# A nanobody against the helix and strand face of PleD

A methionine on a helix sits at the middle of this site on the response regulator PleD from Planctomycetia, with a histidine one turn away and a β-strand alongside.

Target: MHFEPTVLVVEDDDAIRHGTAMRLNFNGYKVLTANDGEQGTQLAGQHFPDLILMDIRMPRMDGLTALSLLQQDPRTKDIPVIMISASPGDQEKSLECGAKFFLTKPVPNGSMMAAIESALSVPQI

Starting nanobody: QVQLVESGGRLVQTGGSLRLSCAASGDTLSDYILGWFRQAPGKEREFVAAIAWSDGWTYYADSVAGRFTISRDNAKNTVALQMNSLKPEDTAIYYCAAHDESSPFYDFDYWGQGTQVTVSS

Modelled complex:
């Protein structure tokens, strides 16, 4: 039972990653950070966060590839993933690949927190 | 183990300026994020500003953006918080804190003792 949910933030931009992590930490979340999709999928399989915030466009391994890998692995397939992109056109593909929600950058803090709370309040079955 | 000591807190008038300093020792700072937090009486501790030691990236809470500036001095192993246009709402104990980036968990695990800032009307 998680009284302090763990959120994994996967983001290659240092400023965005740190800023997002800080906001989540002060809203009562335990936070893990990754700087690309490969590190993100690795940390998800090691620590089993309650939710993943995943940027799509990253070097080495992008967020859609990382989402696909998470969905193929029975250990991580049930972790809700919120995809984040500067391009609204990525929404349909993200949802088709199994993302729980899609947010377009720039993401207002209230929208991010509302999406996280919604994703955590509906357990995966 | 990094150790943190704040200095510079005092009483100032509304609209005034104040500079806080944090001396860091006991470890190499290259993998650390240093930040300032504050806690007013009866309130929860809140984030103020942070700086990544390695590349100088900064982040500010909305309530202080444009008024406060965080900076680092690599030679002296210090972090400073320049506070301008101070308001009574800025009255708090200000803490220096550090997060070790080598950990995958984003936690500020190292804390100073705090320095009191009081902004009078």
């Amino acid at each position: 039972m998680h009284f302090e949910p763990t959120v994994l933030v996967v983001e290659d931009d240092d400023a965005i990653r740190h800023g997002t992590a800080m906001r989540l930490n002060f809203n009562g979340y335990k936070v893990l950070t990754a700087n690309d999709g490969e590190q993100g999928t690795q940390l998800a399989g090691q620590h089993f966060p309650d939710l993943i915030l995943m940027d799509i466009r990253m070097p080495r391994m992008d967020g859609l590839t990382a989402l696909s890998l998470l969905q193929q692995d029975p250990r991580t397939k049930d972790i809700p993933v919120i995809m984040i992109s500067a391009s609204p056109g990525d929404q349909e593909k993200s949802l088709e690949c199994g993302a729980k929600f899609f947010l377009t950058k720039p993401v207002p803090n209230g929208s991010m927190m509302a999406a996280i709370e919604s994703a955590l309040s509906v357990p995966q079955i | 183990q990094v150790q943190l000591v704040e200095s510079g807190g005092r009483l100032v008038q509304t609209g005034g300026s104040l500079r806080l300093s944090c001396a860091a020792s006991g470890d190499t700072l290259s993998d650390y994020i240093l930040g300032w937090f504050r806690q007013a009486p009866g309130k929860e501790r809140e984030f103020v500003a942070a700086i990544a030691w390695s590349d100088g990236w900064t982040y500010y809470a909305d309530s202080v953006a444009g008024r406060f500036t965080i900076s680092r001095d690599n030679a002296k192993n210090t972090v400073a918080l320049q506070m301008n246009s101070l308001k009574p709402e800025d009255t708090a104990i200000y803490y220096c804190a550090a997060h070790d980036e080598s950990s995958p968990f984003y936690d500020f695990d190292y804390w100073g003792q705090g320095t009191q800032v009081t902004v009078s009307s």

Structures and outcomes were all computed, with each effect judged by comparing how predicted interfaces scored, and nothing was measured. Numbering is sequential along each chain, rather than by an antibody scheme. Each step mutated the template, the best nanobody so far.

## The three loops along the helix

The first step was Trp57Tyr + Tyr106Phe. In CDR2, Trp57 had covered the target's Asp14, Ala15 and His18. In CDR3, Tyr106 had lain against the target's His18, Ala21, Met22, Val31 and Thr33, with backbone hydrogen bonds to Asn25 and Val31. Predicted affinity rose sharply, and the pair became the template. Tyr57 touched only Ala15, Phe106 kept Ala21, Met22 and the Val31 bond, and the binder's Tyr59 gained packing and a hydrogen bond with His18. A ring without a hydroxyl may suit that nonpolar patch, though neither mutation was tested alone.

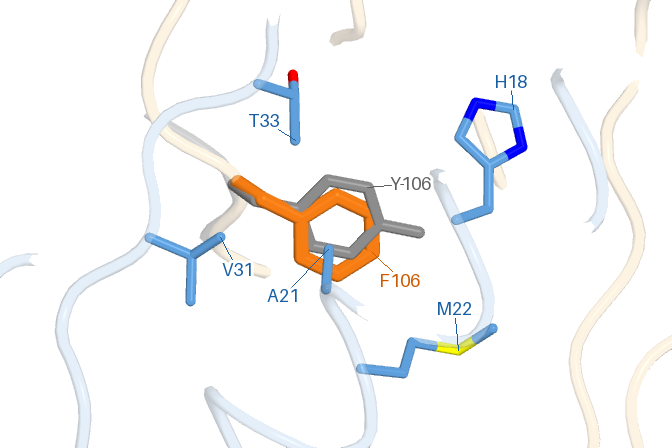
Tyr106Phe beside the target's His18, Ala21, Met22, Val31 and Thr33, with the old side chain gray, the new one orange and target residues blue. These views use one predicted model apiece and draw its polar contacts as dashes; a bond that most other predictions lack is treated as absent in the text.

Asp31Asn changed a CDR1 residue that had no steady contact with the target. The prediction was essentially unmoved, and the template stayed. Asn31 made no steady contact either. The bond from the binder's Tyr59 to the target's His18 disappeared, apparently at little cost.

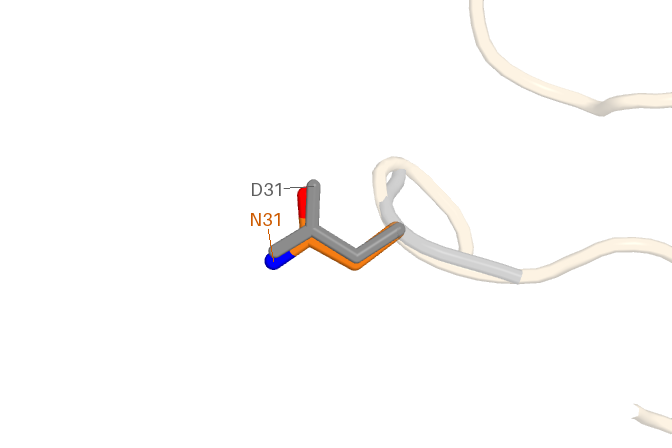
Asp31Asn, with no target residue near enough to draw.

Next came Tyr59Phe + Phe105Leu. Tyr59 had rested on the target's Ala15, His18, Gly19 and Met22 and bonded to His18, while Phe105 had spanned its Lys30, Leu32 and His47. The pair was predicted to impair binding and was dropped. Phe59 touched Met22 and Arg23, Leu105 reached only Leu32, and the binder's Pro104 lost Leu32. Reduced coverage at either position could have been responsible.

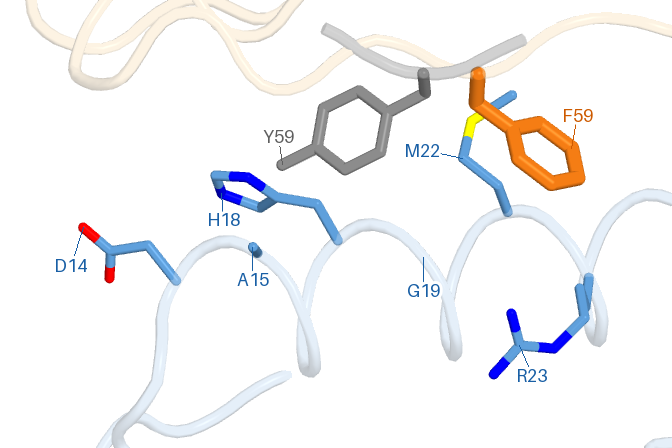
Tyr59Phe with the target's Asp14, Ala15, His18, Gly19, Met22 and Arg23.

## The aromatic residues around Met22

Phe106Leu replaced the ring lying on the target's Ala21, Met22 and Val31. It came out far behind in the prediction and was discarded. Leu106 kept the backbone bond to Val31 and touched Ala21, Met22 and Asn25, but no longer packed against Val31. A flat ring probably bridged helix and strand better than a branched chain.

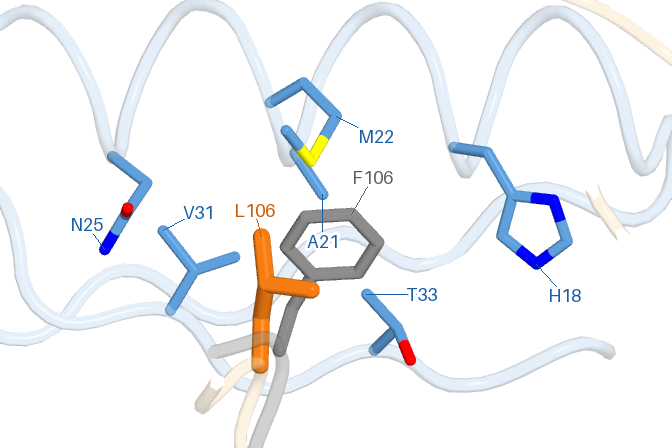
Phe106Leu among the target's His18, Ala21, Met22, Asn25, Val31 and Thr33.

Phe105Met + Phe106Tyr altered both neighboring rings, the first on the target's Lys30, Leu32 and His47, the second on its Ala21, Met22 and Val31. This variant was much inferior by the score, so the template stood. Tyr106 retained those contacts, whereas Met105 held only Leu32. The binder's Pro104 lost Leu32, and its Tyr59 lost the His18 bond. The missing ring at 105 and the restored hydroxyl at 106 were both plausible causes.

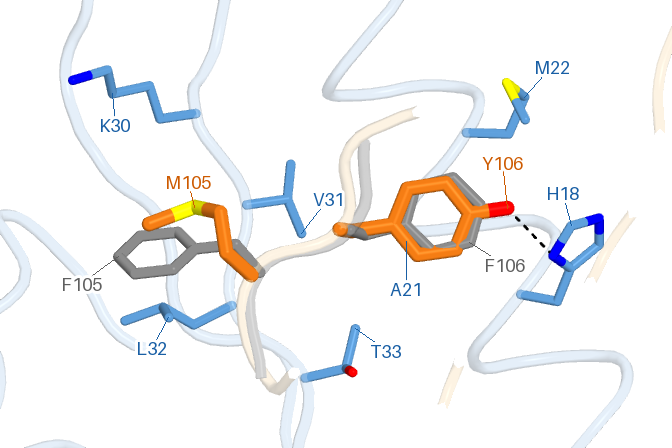
Phe105Met + Phe106Tyr with the target's His18, Ala21, Met22 and Lys30 through Thr33.

Tyr59Val shortened the side chain that ran along the target's helix from Ala15 to Met22. Predicted affinity fell, and the mutation was left behind. Val59 touched only Met22, which the binder's Phe47 no longer reached. The binder's Ala52 gained contact with His18, and its Asp55 bonded to Ala15 and His18, but this apparently did not replace a broad ring on the helix.

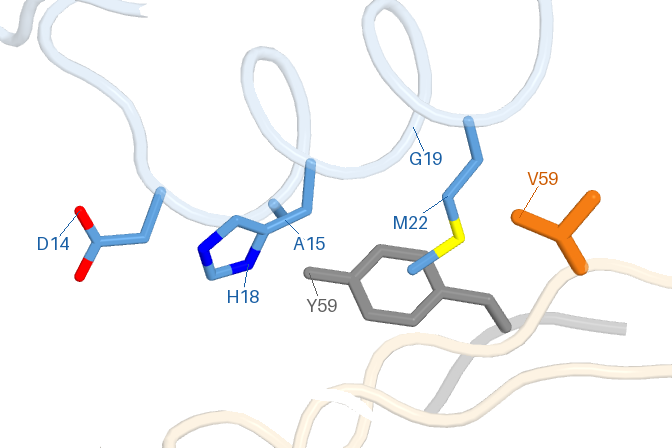
Tyr59Val with the target's Asp14, Ala15, His18, Gly19 and Met22.

## The Asp14 end and the strand edge

Before Ile33Leu + Asp55Ile, the binder's Ile33 had touched the target's His18, and its Asp55 had sat near the like-charged Asp14. The step was predicted to improve binding and gave the new template. Ile55 packed against Asp14, while Leu33 only grazed Met22. The binder's Phe106 added Asn25 and its Phe108 added Phe26, though Pro104 lost Leu32. Relief of charge repulsion was a likely contribution, but the mutations were not separated.

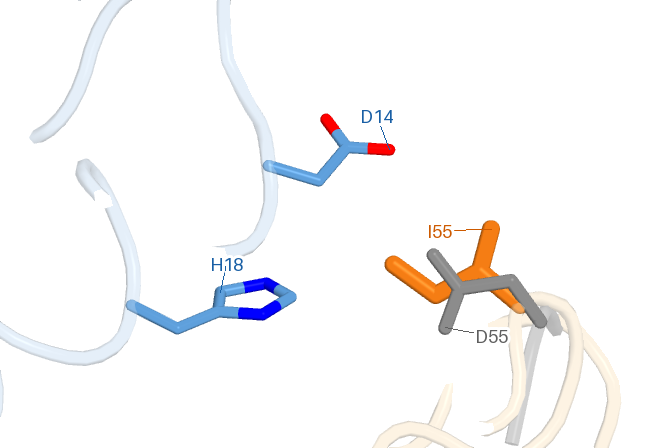
Asp55Ile next to the target's Asp14 and His18.

Leu33Met + Pro104Ser changed that light contact with the target's Met22, along with a proline that touched its Leu43 and paired backbones with Thr33. The variant fell far behind in the prediction and was rejected. No reliable binding arrangement emerged, so there were no new contacts to interpret.

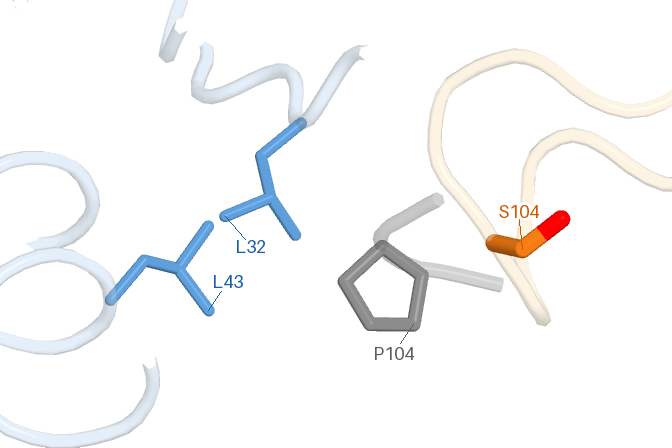
Pro104Ser laid onto the earlier pose, with the target's Leu32 and Leu43.

Pro104Ser + Asp107Ala combined the same proline replacement with the loss of an aspartate that only brushed the target's Asn25. Again the result was far inferior by the score and was not kept. The nanobody's placement was once more uncertain. The shared mutation suggested that proline's rigidity held CDR3 in shape for strand pairing, although serine was never tested alone.

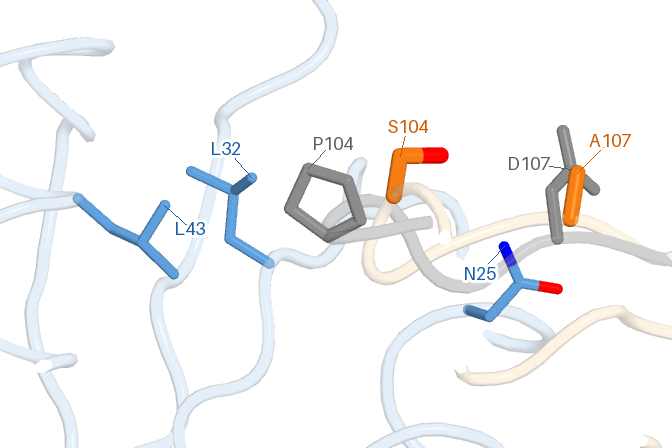
Pro104Ser + Asp107Ala laid onto the earlier pose, with the target's Asn25, Leu32 and Leu43.

Ala52Tyr + Pro104Phe enlarged an alanine that skimmed the target's His18 and the proline at its Thr33 and Leu43. Predicted affinity dropped steeply, leaving the template unchanged. The nanobody docked differently. Tyr52 bonded to the target's Arg23, while Phe104 lay among its Thr20, Arg23, Leu24, Asn109, Met112 and Met113 and paired backbones with Val107. Either ring may have been incompatible with the original fit.

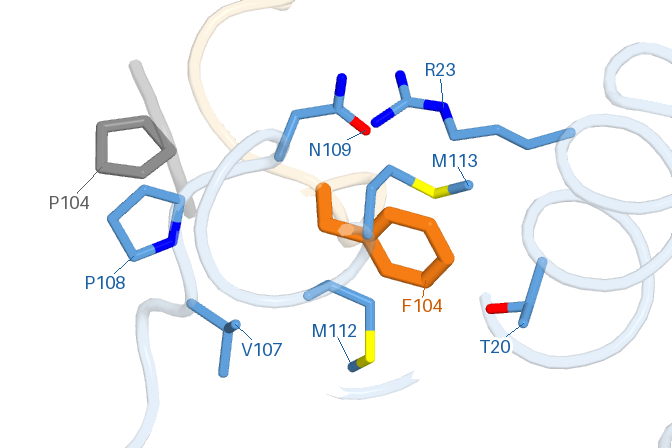
Pro104Phe with the old binder laid onto the new pose, near the target's Thr20, Arg23, Val107, Pro108, Asn109, Met112 and Met113.

## The CDR3 rings and the His18 flank

Phe106Leu was tried on the newer template, where the ring touched the target's Ala21, Met22, Asn25 and Val31. It was predicted to impair binding severely and was set aside. Leu106 again lost the packing on Val31, and also a backbone bond to Asn25. The binder's Phe108 left Met22, while its Ala50 gained Met22 and Pro104 regained Leu32. The repeat supported a preference for the ring.

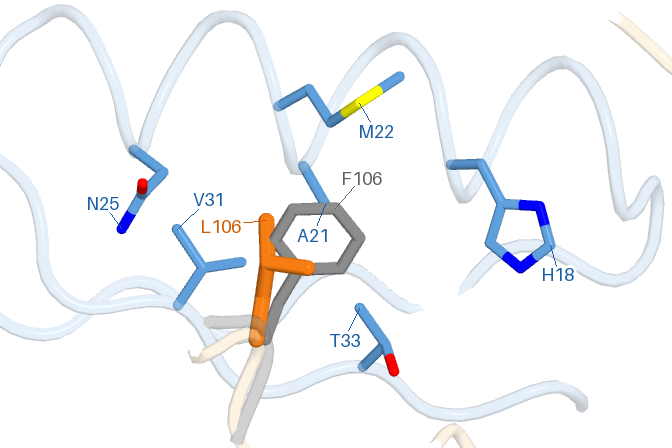
Phe106Leu on the newer template, with the target's His18, Ala21, Met22, Asn25, Val31 and Thr33.

Tyr57Met + Phe105Ala removed one ring from the target's Asp14 and Ala15 and another from its Leu32 and His47. The pair came out far behind in the prediction and went no further. Met57 kept Ala15, and Ala105 scarcely reached Val31 and Leu32. The binder's Phe106 lost its Asn25 bond, and Phe108 lost Met22 and Phe26. Phe105 may have braced the whole loop, though position 57 could also have contributed.

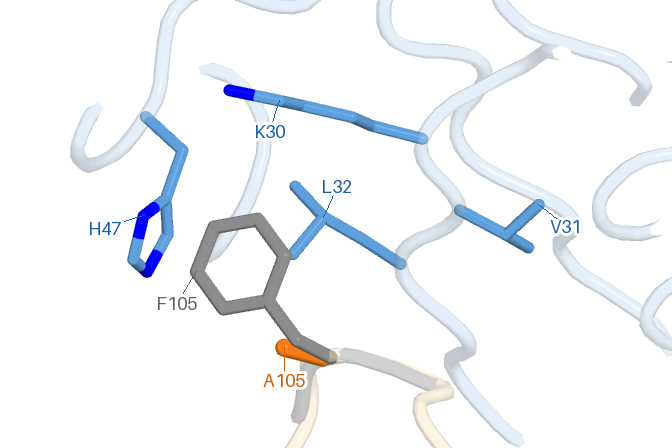
Phe105Ala with the target's Lys30, Val31, Leu32 and His47.

In Leu33Arg + Tyr57Phe, the old leucine had grazed the target's Met22 and the tyrosine had covered its Asp14 and Ala15. Predicted affinity fell heavily, and the template was retained. Phe57 kept both contacts, and Arg33 packed against and bonded to His18. However, the binder's Glu101 lost its His18 bond, Phe106 its Asn25 bond and Ile55 its Asp14 contact. A long, charged side chain may have crowded this flank, but its effect was not isolated.

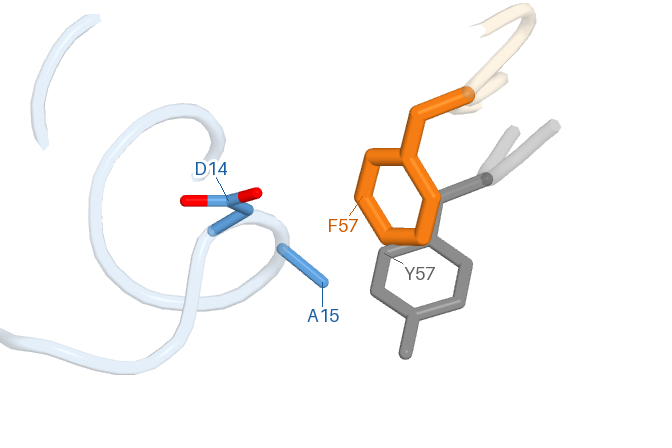
Tyr57Phe beside the target's Asp14 and Ala15.

Ala52Ile enlarged the CDR2 residue that just reached the target's His18. It was superior by the score and was carried forward. Ile52 packed against Asp14 and His18, the binder's Leu33 settled on His18 and Met22, and its Ala50 reached Met22. Ile55 left Asp14, and both Tyr59 and Glu101 lost their bonds to His18. Filling this space with a nonpolar group seemed to outweigh those bonds.

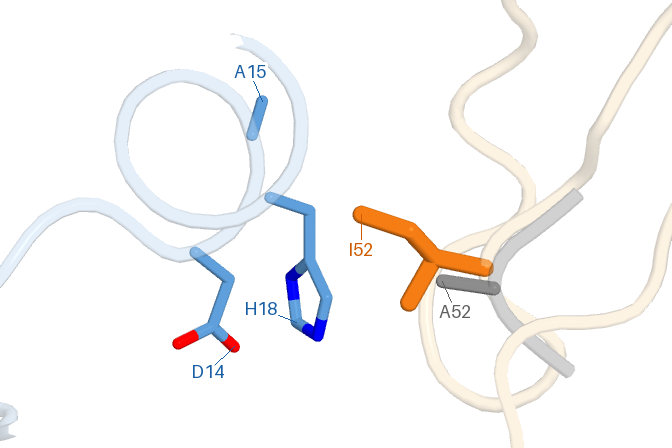
Ala52Ile with the target's Asp14, Ala15 and His18.

Tyr57Ala + Tyr59Phe trimmed two tyrosines. Tyr57 had touched the target's Ala15, while Tyr59 had covered its Ala15, Gly19 and Met22 and bonded to the Ala15 backbone. The pair came out level in the prediction and was not adopted. Ala57 hardly reached Ala15, and Phe59 kept the packing without the bond. On this template, the ring at 57 and the hydroxyl at 59 appeared dispensable.

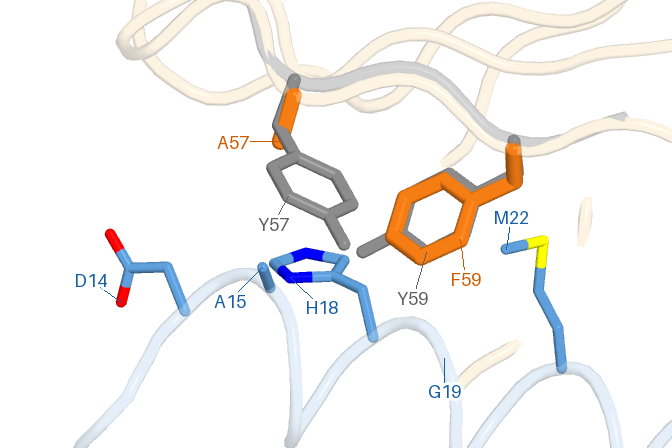
Tyr57Ala + Tyr59Phe with the target's Asp14, Ala15, His18, Gly19 and Met22.

## What the target wants

The best design carried Ile33Leu + Ala52Ile + Asp55Ile + Trp57Tyr + Tyr106Phe. It was far superior to the start by the score, with a confidently predicted interface.

Final nanobody: QVQLVESGGRLVQTGGSLRLSCAASGDTLSDYLLGWFRQAPGKEREFVAAIIWSIGYTYYADSVAGRFTISRDNAKNTVALQMNSLKPEDTAIYYCAAHDESSPFFDFDYWGQGTQVTVSS

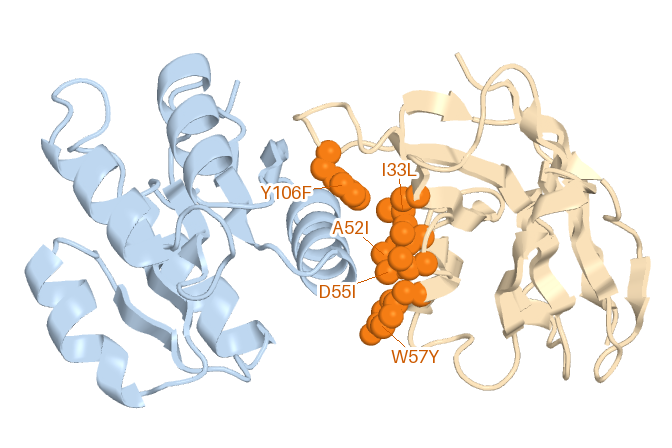
The final complex, with the target pale blue, the binder pale orange and side chains that differ from the start as orange spheres.

The predictions favored a CDR3 built on Pro104, Phe105 and Phe106. The backbones at 104 and 106 paired with the target's Thr33 and Val31, Phe105 covered its Lys30, Leu32 and His47, and Phe106 bridged strand and helix. The binder's Phe37, Phe47 and Phe108, never mutated, covered the target's Met22 and Phe26 between them.

Along the helix, the predictions favored a ring at binder position 59 and aliphatic side chains at 33 and 52, packing around the target's His18. Hydrogen bonds to that histidine seemed expendable, and positions 31 and 57 looked tolerant. They disfavored leucine at 106, valine at 59 and every variant that replaced Pro104 or Phe105. On evidence from paired mutations only, they also argued against arginine at 33, tyrosine at 52 and an acid at 55 facing the target's Asp14.